Biochemist: The target is an acyl-ACP thioesterase, possibly just one domain of it. What site does the binder, a nanobody, face?

Structural biologist: A patch of helix, strand and loop that mixes charged and hydrophobic side chains. Every structure and outcome here is computed, and none is a laboratory measurement.

Biochemist: The target sequence is: MPKRDEGALAQRATYKAFHMVSTRWADNDQYGHINNAKFYEFVDSAVNAHLLIANALTESIGLVVDSGCRYTSSLKFPDVIEVGIKVDAIGTSSVTYGFAVFKRSVDVPAAIGHFVHVYVDAETRRPKPLPARLRSVVENLRAG

The starting binder is: EVQLVESGGGLVQAGGSLRLSCVASGIILDGRFLAWYRQPPGNERDWVATILFNLTQYADSVKGRFTVSRDNAKNTLYLQMNSLEPEDTATYYCWDKLTLIWGQGTLVTVSS

This is the structural model for those sequences.
């Protein structure tokens, strides 16, 4: 595994867009920390917020078909987090997003990962080629 | 354990209004990508509206007539439907993108 990929993935500058997500009291488990499964929710919300702001979801919706995440520190309510996103791969109907979850004012990410959306027709829910606006938006997030 | 339960459907005259509710258990709706879909009789489900945080998006056929909203204290998603038309007749479903869970649906019939 290239060492640059791991070190670079921890840097804010690697990510093309950032979205703030507020944590909630109910996000904490009984030990006062956010369950790792909630990181998945935060990232999905950030990606979809980016696409909704860009008006890119009028013809299709992304369904998660694969994901992976490495957790390096805990979060808790009332932390405010920033989700950095980038695009690592663009297929005919799919997009692979890379992400990092940062606690606001902390430069070391709490989590780094990826997930894959397959975009389906919003009406029929069948996979379809990325609509032009969606393709344009995700191309602007391409990491290099 | 995750459930979405719609209510508020019924028979209404064209030009009328209805407010649909979708009560969630097992998930917190705040911060989730949520949508309303509808299935007209004999047809596939059509997307109606989406809400994520304070961002909303609507199908062209309902813009200006329908409003999606969320009450976080009640963990409830709403669809306010105004100026209803016979073409709005459908079973309406709420949907949570992350879990892929649908509600059971609530029937709306708009008579002319």
């Amino acid at each position: 595994m290239p060492k640059r990929d791991e070190g670079a993935l921890a840097q804010r500058a690697t990510y093309k867009a950032f979205h703030m997500v507020s944590t909630r009291w109910a996000d904490n488990d009984q030990y006062g920390h956010i369950n790792n499964a909630k990181f998945y929710e935060f990232v999905d919300s950030a990606v979809n917020a980016h696409l909704l702001i860009a008006n890119a979801l009028t013809e299709s919706i992304g369904l998660v078909v694969d994901s992976g995440c490495r957790y390096t520190s805990s979060l808790k309510f009332p932390d405010v987090i920033e989700v950095g996103i980038k695009v690592d791969a663009i297929g005919t109907s799919s997009v692979t997003y890379g992400f990092a979850v940062f606690k606001r004012s902390v430069d070391v990410p709490a989590a780094i990962g990826h997930f894959v959306h397959v975009y389906v027709d919003a009406e029929t829910r069948r996979p379809k080629p990325l609509p032009a606006r969606l393709r344009s938006v995700v191309e602007n997030l391409r990491a290099g | 354990e995750v459930q979405l339960v719609e209510s508020g459907g019924g028979l209404v005259q064209a030009g009328g209004s209805l407010r649909l509710s979708c009560v969630a258990s097992g998930i917190i709706l705040d911060g989730r990508f949520l949508a309303w879909y509808r299935q007209p009789p004999g047809n596939e489900r059509d997307w109606v509206a989406t809400i994520l945080f304070n961002l909303t998006q609507y199908a062209d056929s309902v813009k200006g007539r329908f409003t999606v909203s969320r009450d976080n204290a009640k963990n409830t998603l709403y669809l306010q439907m105004n100026s209803l038309e016979p073409e709005d007749t459908a079973t309406y479903y709420c949907w949570d993108k992350l879990t892929l869970i649908w509600g059971q649906g609530t029937l709306v019939t708009v008579s002319s």

Numbering runs sequentially along each chain, with no antibody scheme. The starting binder is the running best until a mutant beats it. Do T56L and K97A together damage binding?

Structural biologist: They do; predicted binding suffers badly, and no reliable pose emerges. The binder's Thr56, in CDR2, has no steady contact. Its Lys97, in CDR3, forms a salt bridge with target Asp44, hydrogen-bonds to the Gly62 backbone and lies against Asn48 and Ile61. Alanine can't make those polar links, so it is the likelier culprit, though the edits aren't separated.

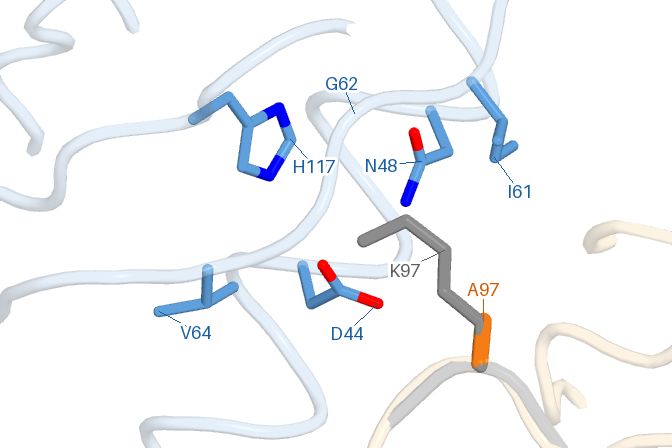
K97A laid onto the earlier pose near target Asp44, Asn48 and Gly62, with the old side chain gray, the new one orange and target residues blue. In every panel, a dashed line is a polar contact in that particular model; a bond that most other predictions lack is treated as absent in the text.

Biochemist: Does K97L with L98N weaken or strengthen the association?

Structural biologist: It is predicted to weaken it greatly, leaving the binder's placement uncertain. Leucine offers no charge to target Asp44, and asparagine replaces the binder's Leu98, which rests against target Glu41. Either could contribute.

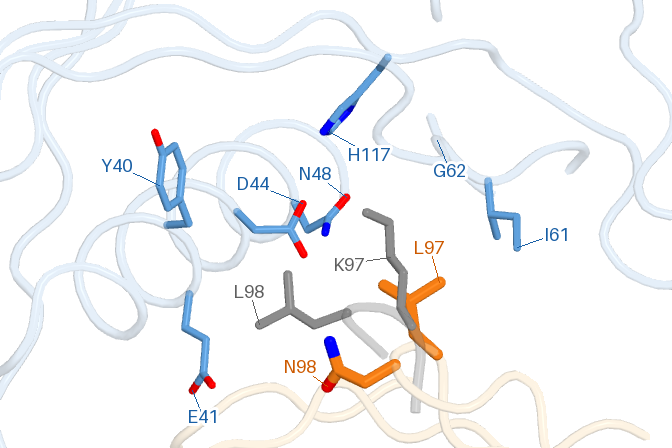
K97L and L98N near target Glu41, Asp44 and Gly62.

Biochemist: How does G31E, in CDR1, alter the interaction?

Structural biologist: The predicted interaction is sharply diminished, with no dependable pose. The backbone of binder Gly31 hydrogen-bonds to target Ser45. That close approach may leave little room for a side chain, or the loop may need glycine's flexibility.

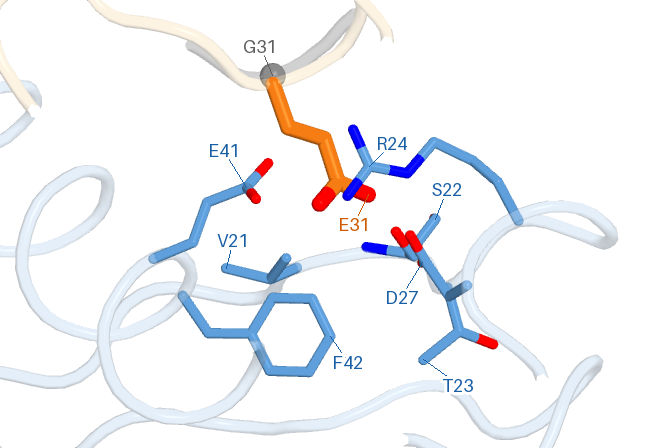
G31E laid onto the earlier pose near target Arg24, Asp27 and Glu41.

Biochemist: Would L100W, in CDR3, bind less well than the running best?

Structural biologist: No, it is expected to bind better. The binder's Leu100 touches only target Leu63. Tryptophan also reaches Ile61, Val120, Ala122 and Arg125, and hydrogen-bonds to the Ala122 backbone, so its broad ring seems to cover surface that leucine leaves bare. Binder Arg45 also gains a salt bridge with target Glu123, and binder Trp95 meets Ala122. This becomes the running best.

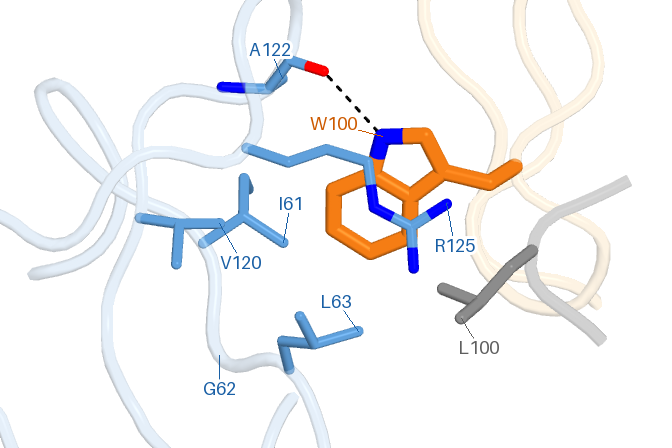
L100W among target Ile61, Leu63, Val120, Ala122 and Arg125.

Biochemist: Does F33S, in CDR1, damage binding?

Structural biologist: It does; predicted binding drops steeply and the docking becomes unreliable. The binder's Phe33 nestles among target Asn48, Leu52, Leu57 and Ile61. Small, polar serine presumably leaves that largely hydrophobic patch unfilled.

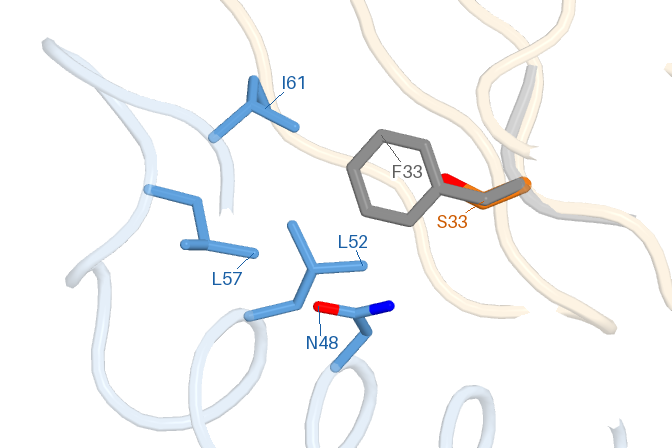
F33S laid onto the earlier pose near target Asn48, Leu52, Leu57 and Ile61.

Biochemist: Does Q57G, in CDR2, weaken or strengthen the association?

Structural biologist: It weakens it severely in the prediction, and no clear pose remains. The binder's Gln57 hydrogen-bonds to target Asn55 and leans on target Leu52. Glycine has no side chain for either job, and may loosen the backbone too.

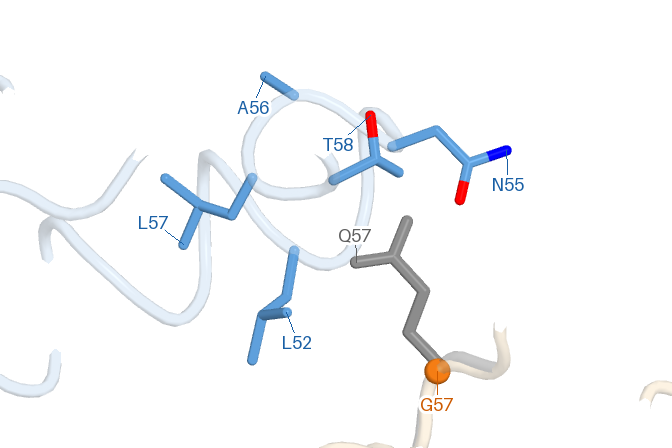
Q57G laid onto the earlier pose near target Leu52 and Asn55.

Biochemist: How do K97A and W100L together alter the interaction?

Structural biologist: The computed interaction is greatly diminished, without a trustworthy pose. The binder gives up both Lys97's links to target Asp44 and Gly62 and Trp100's coverage around Leu63 and Ala122. The starting binder docks with Leu100, so I suspect the missing lysine explains the lost pose.

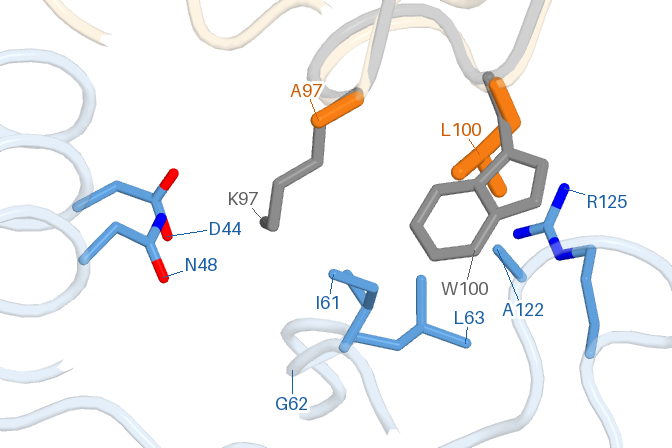
K97A and W100L laid onto the earlier pose near target Asp44, Gly62, Leu63 and Ala122.

Biochemist: Would Q57Y bind less well than the running best?

Structural biologist: Yes, far less well by prediction, and its position is unresolved. Tyrosine can hydrogen-bond, but its rigid ring may not reach target Asn55 as glutamine does. With glycine also faring poorly, binder position 57 seems to need a particular length and shape.

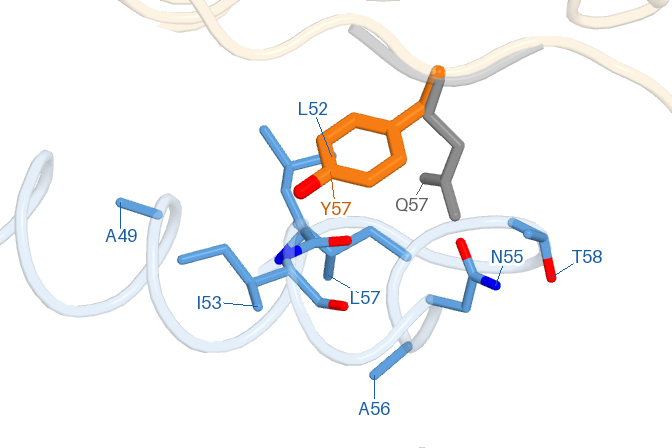
Q57Y laid onto the earlier pose near target Leu52, Ile53 and Asn55.

Biochemist: Do G31S and L52D damage binding?

Structural biologist: They do; modelled binding suffers heavily, with no settled pose. Binder Gly31 now only grazes target Arg24 and Ser45. The binder's Leu52, in CDR2, sits against the target helix at Ser45, Asn48, Ala49 and the target's own Leu52. Burying a charge there is probably costly, but the serine could also hurt.

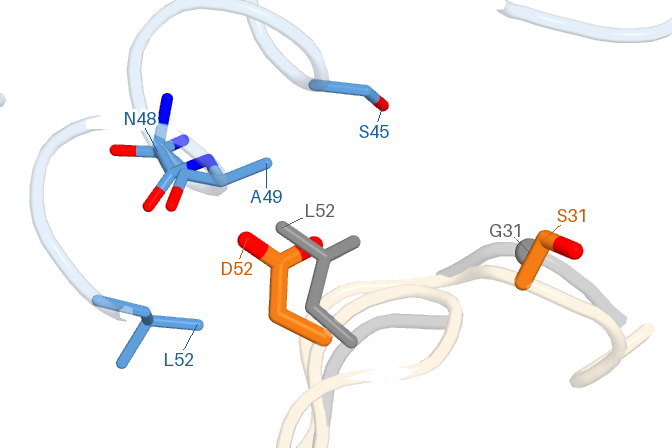
G31S and L52D laid onto the earlier pose near target Ser45, Asn48, Ala49 and Leu52.

Biochemist: Does F53V, in CDR2, weaken or strengthen the association?

Structural biologist: It is predicted to weaken it. The binder's Phe53 rests on target Ser45, whereas valine makes no lasting contact. Binder Leu52 also loses Ser45, Gln57 loses its hydrogen bond to target Asn55, and Leu98 leaves target Glu41. The ring may therefore help seat its neighbors.

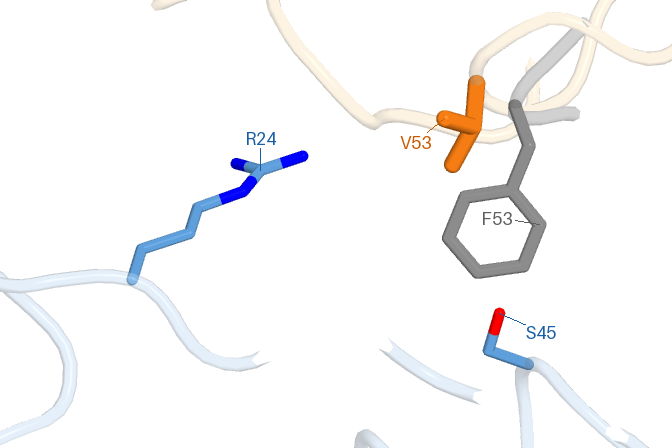
F53V near target Arg24 and Ser45.

Biochemist: How does K97Y alter the interaction?

Structural biologist: The predicted interaction is drastically diminished, and no convincing pose forms. This isolates binder position 97. Tyrosine offers bulk and a hydroxyl but no salt bridge to target Asp44. Together with the alanine and leucine mutants, that suggests a need for positive charge on a long side chain.

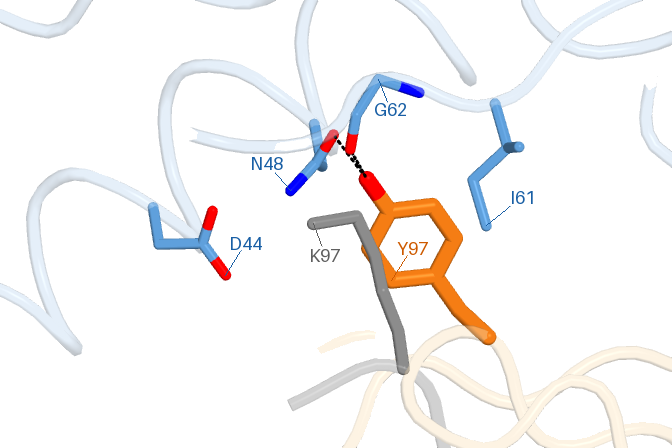
K97Y near target Asp44, Asn48, Ile61 and Gly62.

Biochemist: Would G31A with L52N bind less well than the running best?

Structural biologist: Yes, the prediction is much poorer, and the pose is in doubt. Neutral asparagine still puts a polar group where binder Leu52 meets target Ala49 and Leu52. But every mutant replacing Gly31 fares badly, so alanine could be responsible, and the leucine's importance remains unproven.

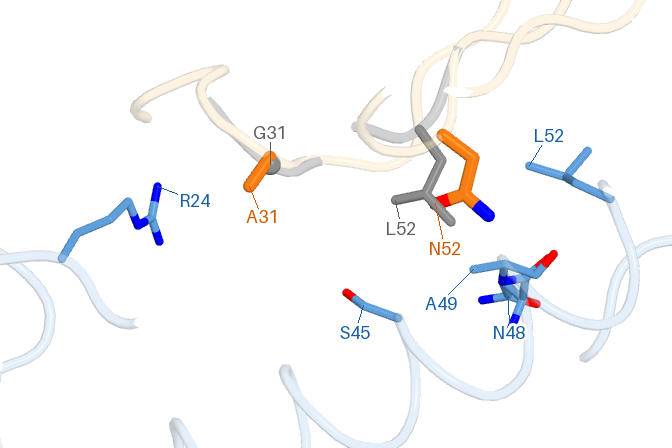
G31A and L52N laid onto the earlier pose near target Arg24, Ser45, Ala49 and Leu52.

Biochemist: Does L98R, in CDR3, damage binding?

Structural biologist: It doesn't; predicted binding improves. The binder's Leu98 merely touches target Glu41, while arginine keeps that contact and adds a salt bridge. That apparently outweighs the like charge of nearby target Lys38 and binder Leu52's lost contact with Ser45. The running best now carries L100W and L98R.

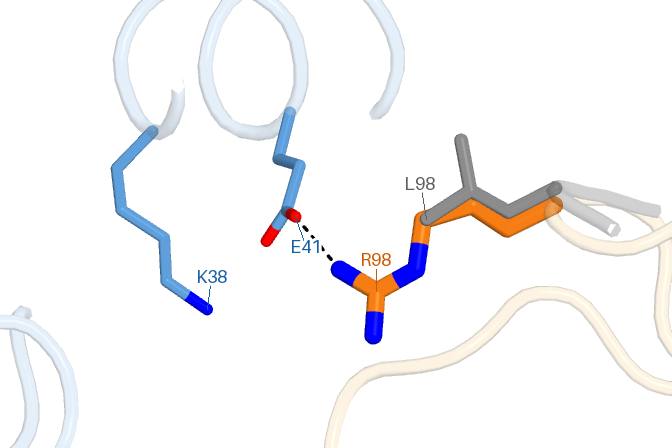
L98R beside target Lys38 and Glu41.

Biochemist: Does T50R with K97R weaken or strengthen the association?

Structural biologist: It strengthens it in the prediction. In CDR2, binder Thr50 touches target Leu52; arginine instead lies along target Leu57 and hydrogen-bonds to its backbone. Binder Arg97 preserves the lysine's links to Asp44, Ile61 and Gly62. Binder Trp47 gains a hydrogen bond to the target Thr58 backbone, and target Leu52 trades contact with binder Gln57 for Phe33 and Leu52. The new bonds hint at position 50, but neither edit is tested alone. Both join the running best.

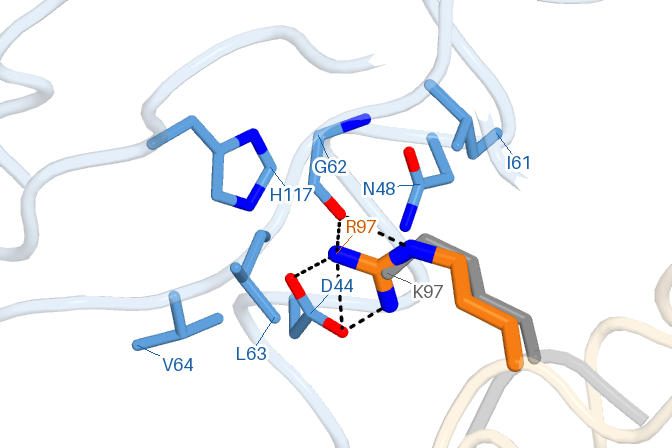
K97R near target Asp44, Ile61 and Gly62.

Biochemist: How do R50I and W100Y alter the interaction?

Structural biologist: The modelled interaction is diminished, and the binder adopts a different pose. Its Ile50 touches target Leu52, without arginine's bond to the Leu57 backbone. Its Tyr100 retains only Ile61 from tryptophan's broad footprint. With paired edits and a shifted pose, I can't apportion the loss.

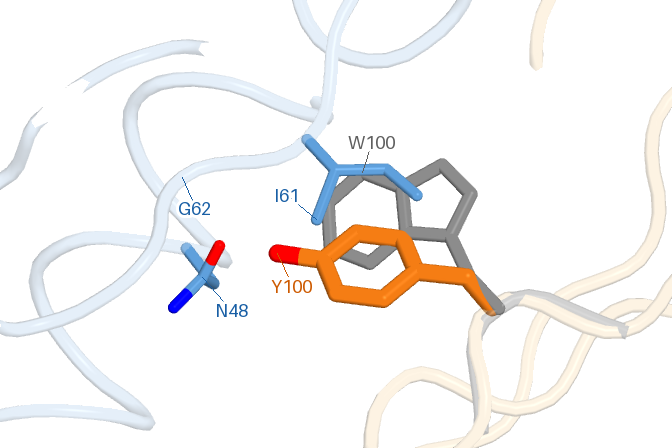
W100Y near target Asn48, Ile61 and Gly62, with the old binder laid onto the new pose.

Biochemist: Would W100L alone bind less well than the running best?

Structural biologist: Yes, it is expected to bind far less well. Leucine keeps target Leu63 and Arg125, making a backbone hydrogen bond to the latter, but loses Ile61, Gly62, Val120 and Ala122. Binder Trp102 also parts from target Glu123. The larger ring appears to hold this side of the interface together.

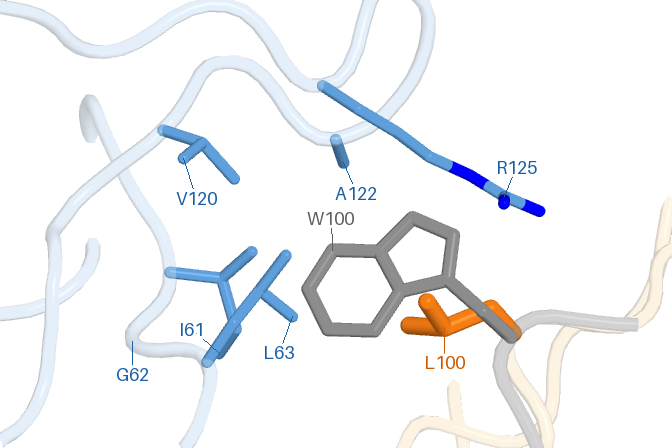
W100L among target Ile61, Leu63, Val120, Ala122 and Arg125.

Biochemist: Do F33Y and R97Y damage binding?

Structural biologist: They do; predicted binding falls a long way, with no credible pose. Binder Tyr97 again lacks the charge for target Asp44, which may be explanation enough. Binder Tyr33 adds a hydroxyl where phenylalanine meets target Leu52, Leu57 and Ile61, but its own effect is unknown.

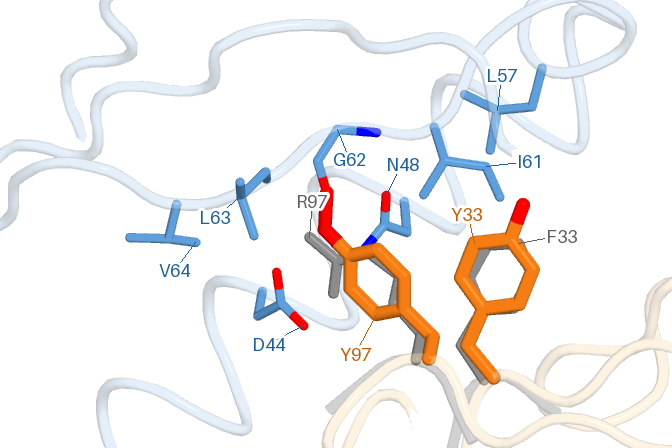
F33Y and R97Y near target Asp44, Asn48, Leu57 and Ile61.

Biochemist: Which design is best overall?

Structural biologist: The one carrying T50R, K97R, L98R and L100W. Its modelled interface is confident, and it is predicted to bind far better than the starting binder.

Its sequence is: EVQLVESGGGLVQAGGSLRLSCVASGIILDGRFLAWYRQPPGNERDWVARILFNLTQYADSVKGRFTVSRDNAKNTLYLQMNSLEPEDTATYYCWDRRTWIWGQGTLVTVSS

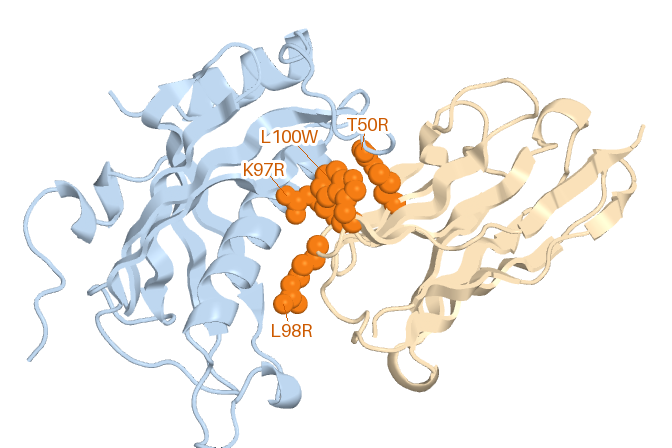
The final complex, with the target pale blue, the binder pale orange and side chains that differ from the start as orange spheres.

Biochemist: So what does this target want from a binder?

Structural biologist: The predictions favor hydrophobic coverage alongside well-placed positive charges. On the binder, they favor Trp100 over target Ile61, Leu63, Val120 and Ala122, and Phe33 against target Leu52, Leu57 and Ile61. They favor lysine or arginine at binder position 97 for target Asp44 and the Gly62 backbone, and Arg98 for Glu41. Binder Arg50 reaches the target Leu57 backbone, though its benefit is seen only together with Arg97.

They also favor keeping the binder's Gly31, its Phe53 against target Ser45 and its Gln57 for target Asn55, and less certainly its Leu52 on the helix. The binder edits to avoid are removing the charge at 97, shrinking the rings at 33, 53 or 100, adding a side chain at 31, and putting glycine or tyrosine at 57.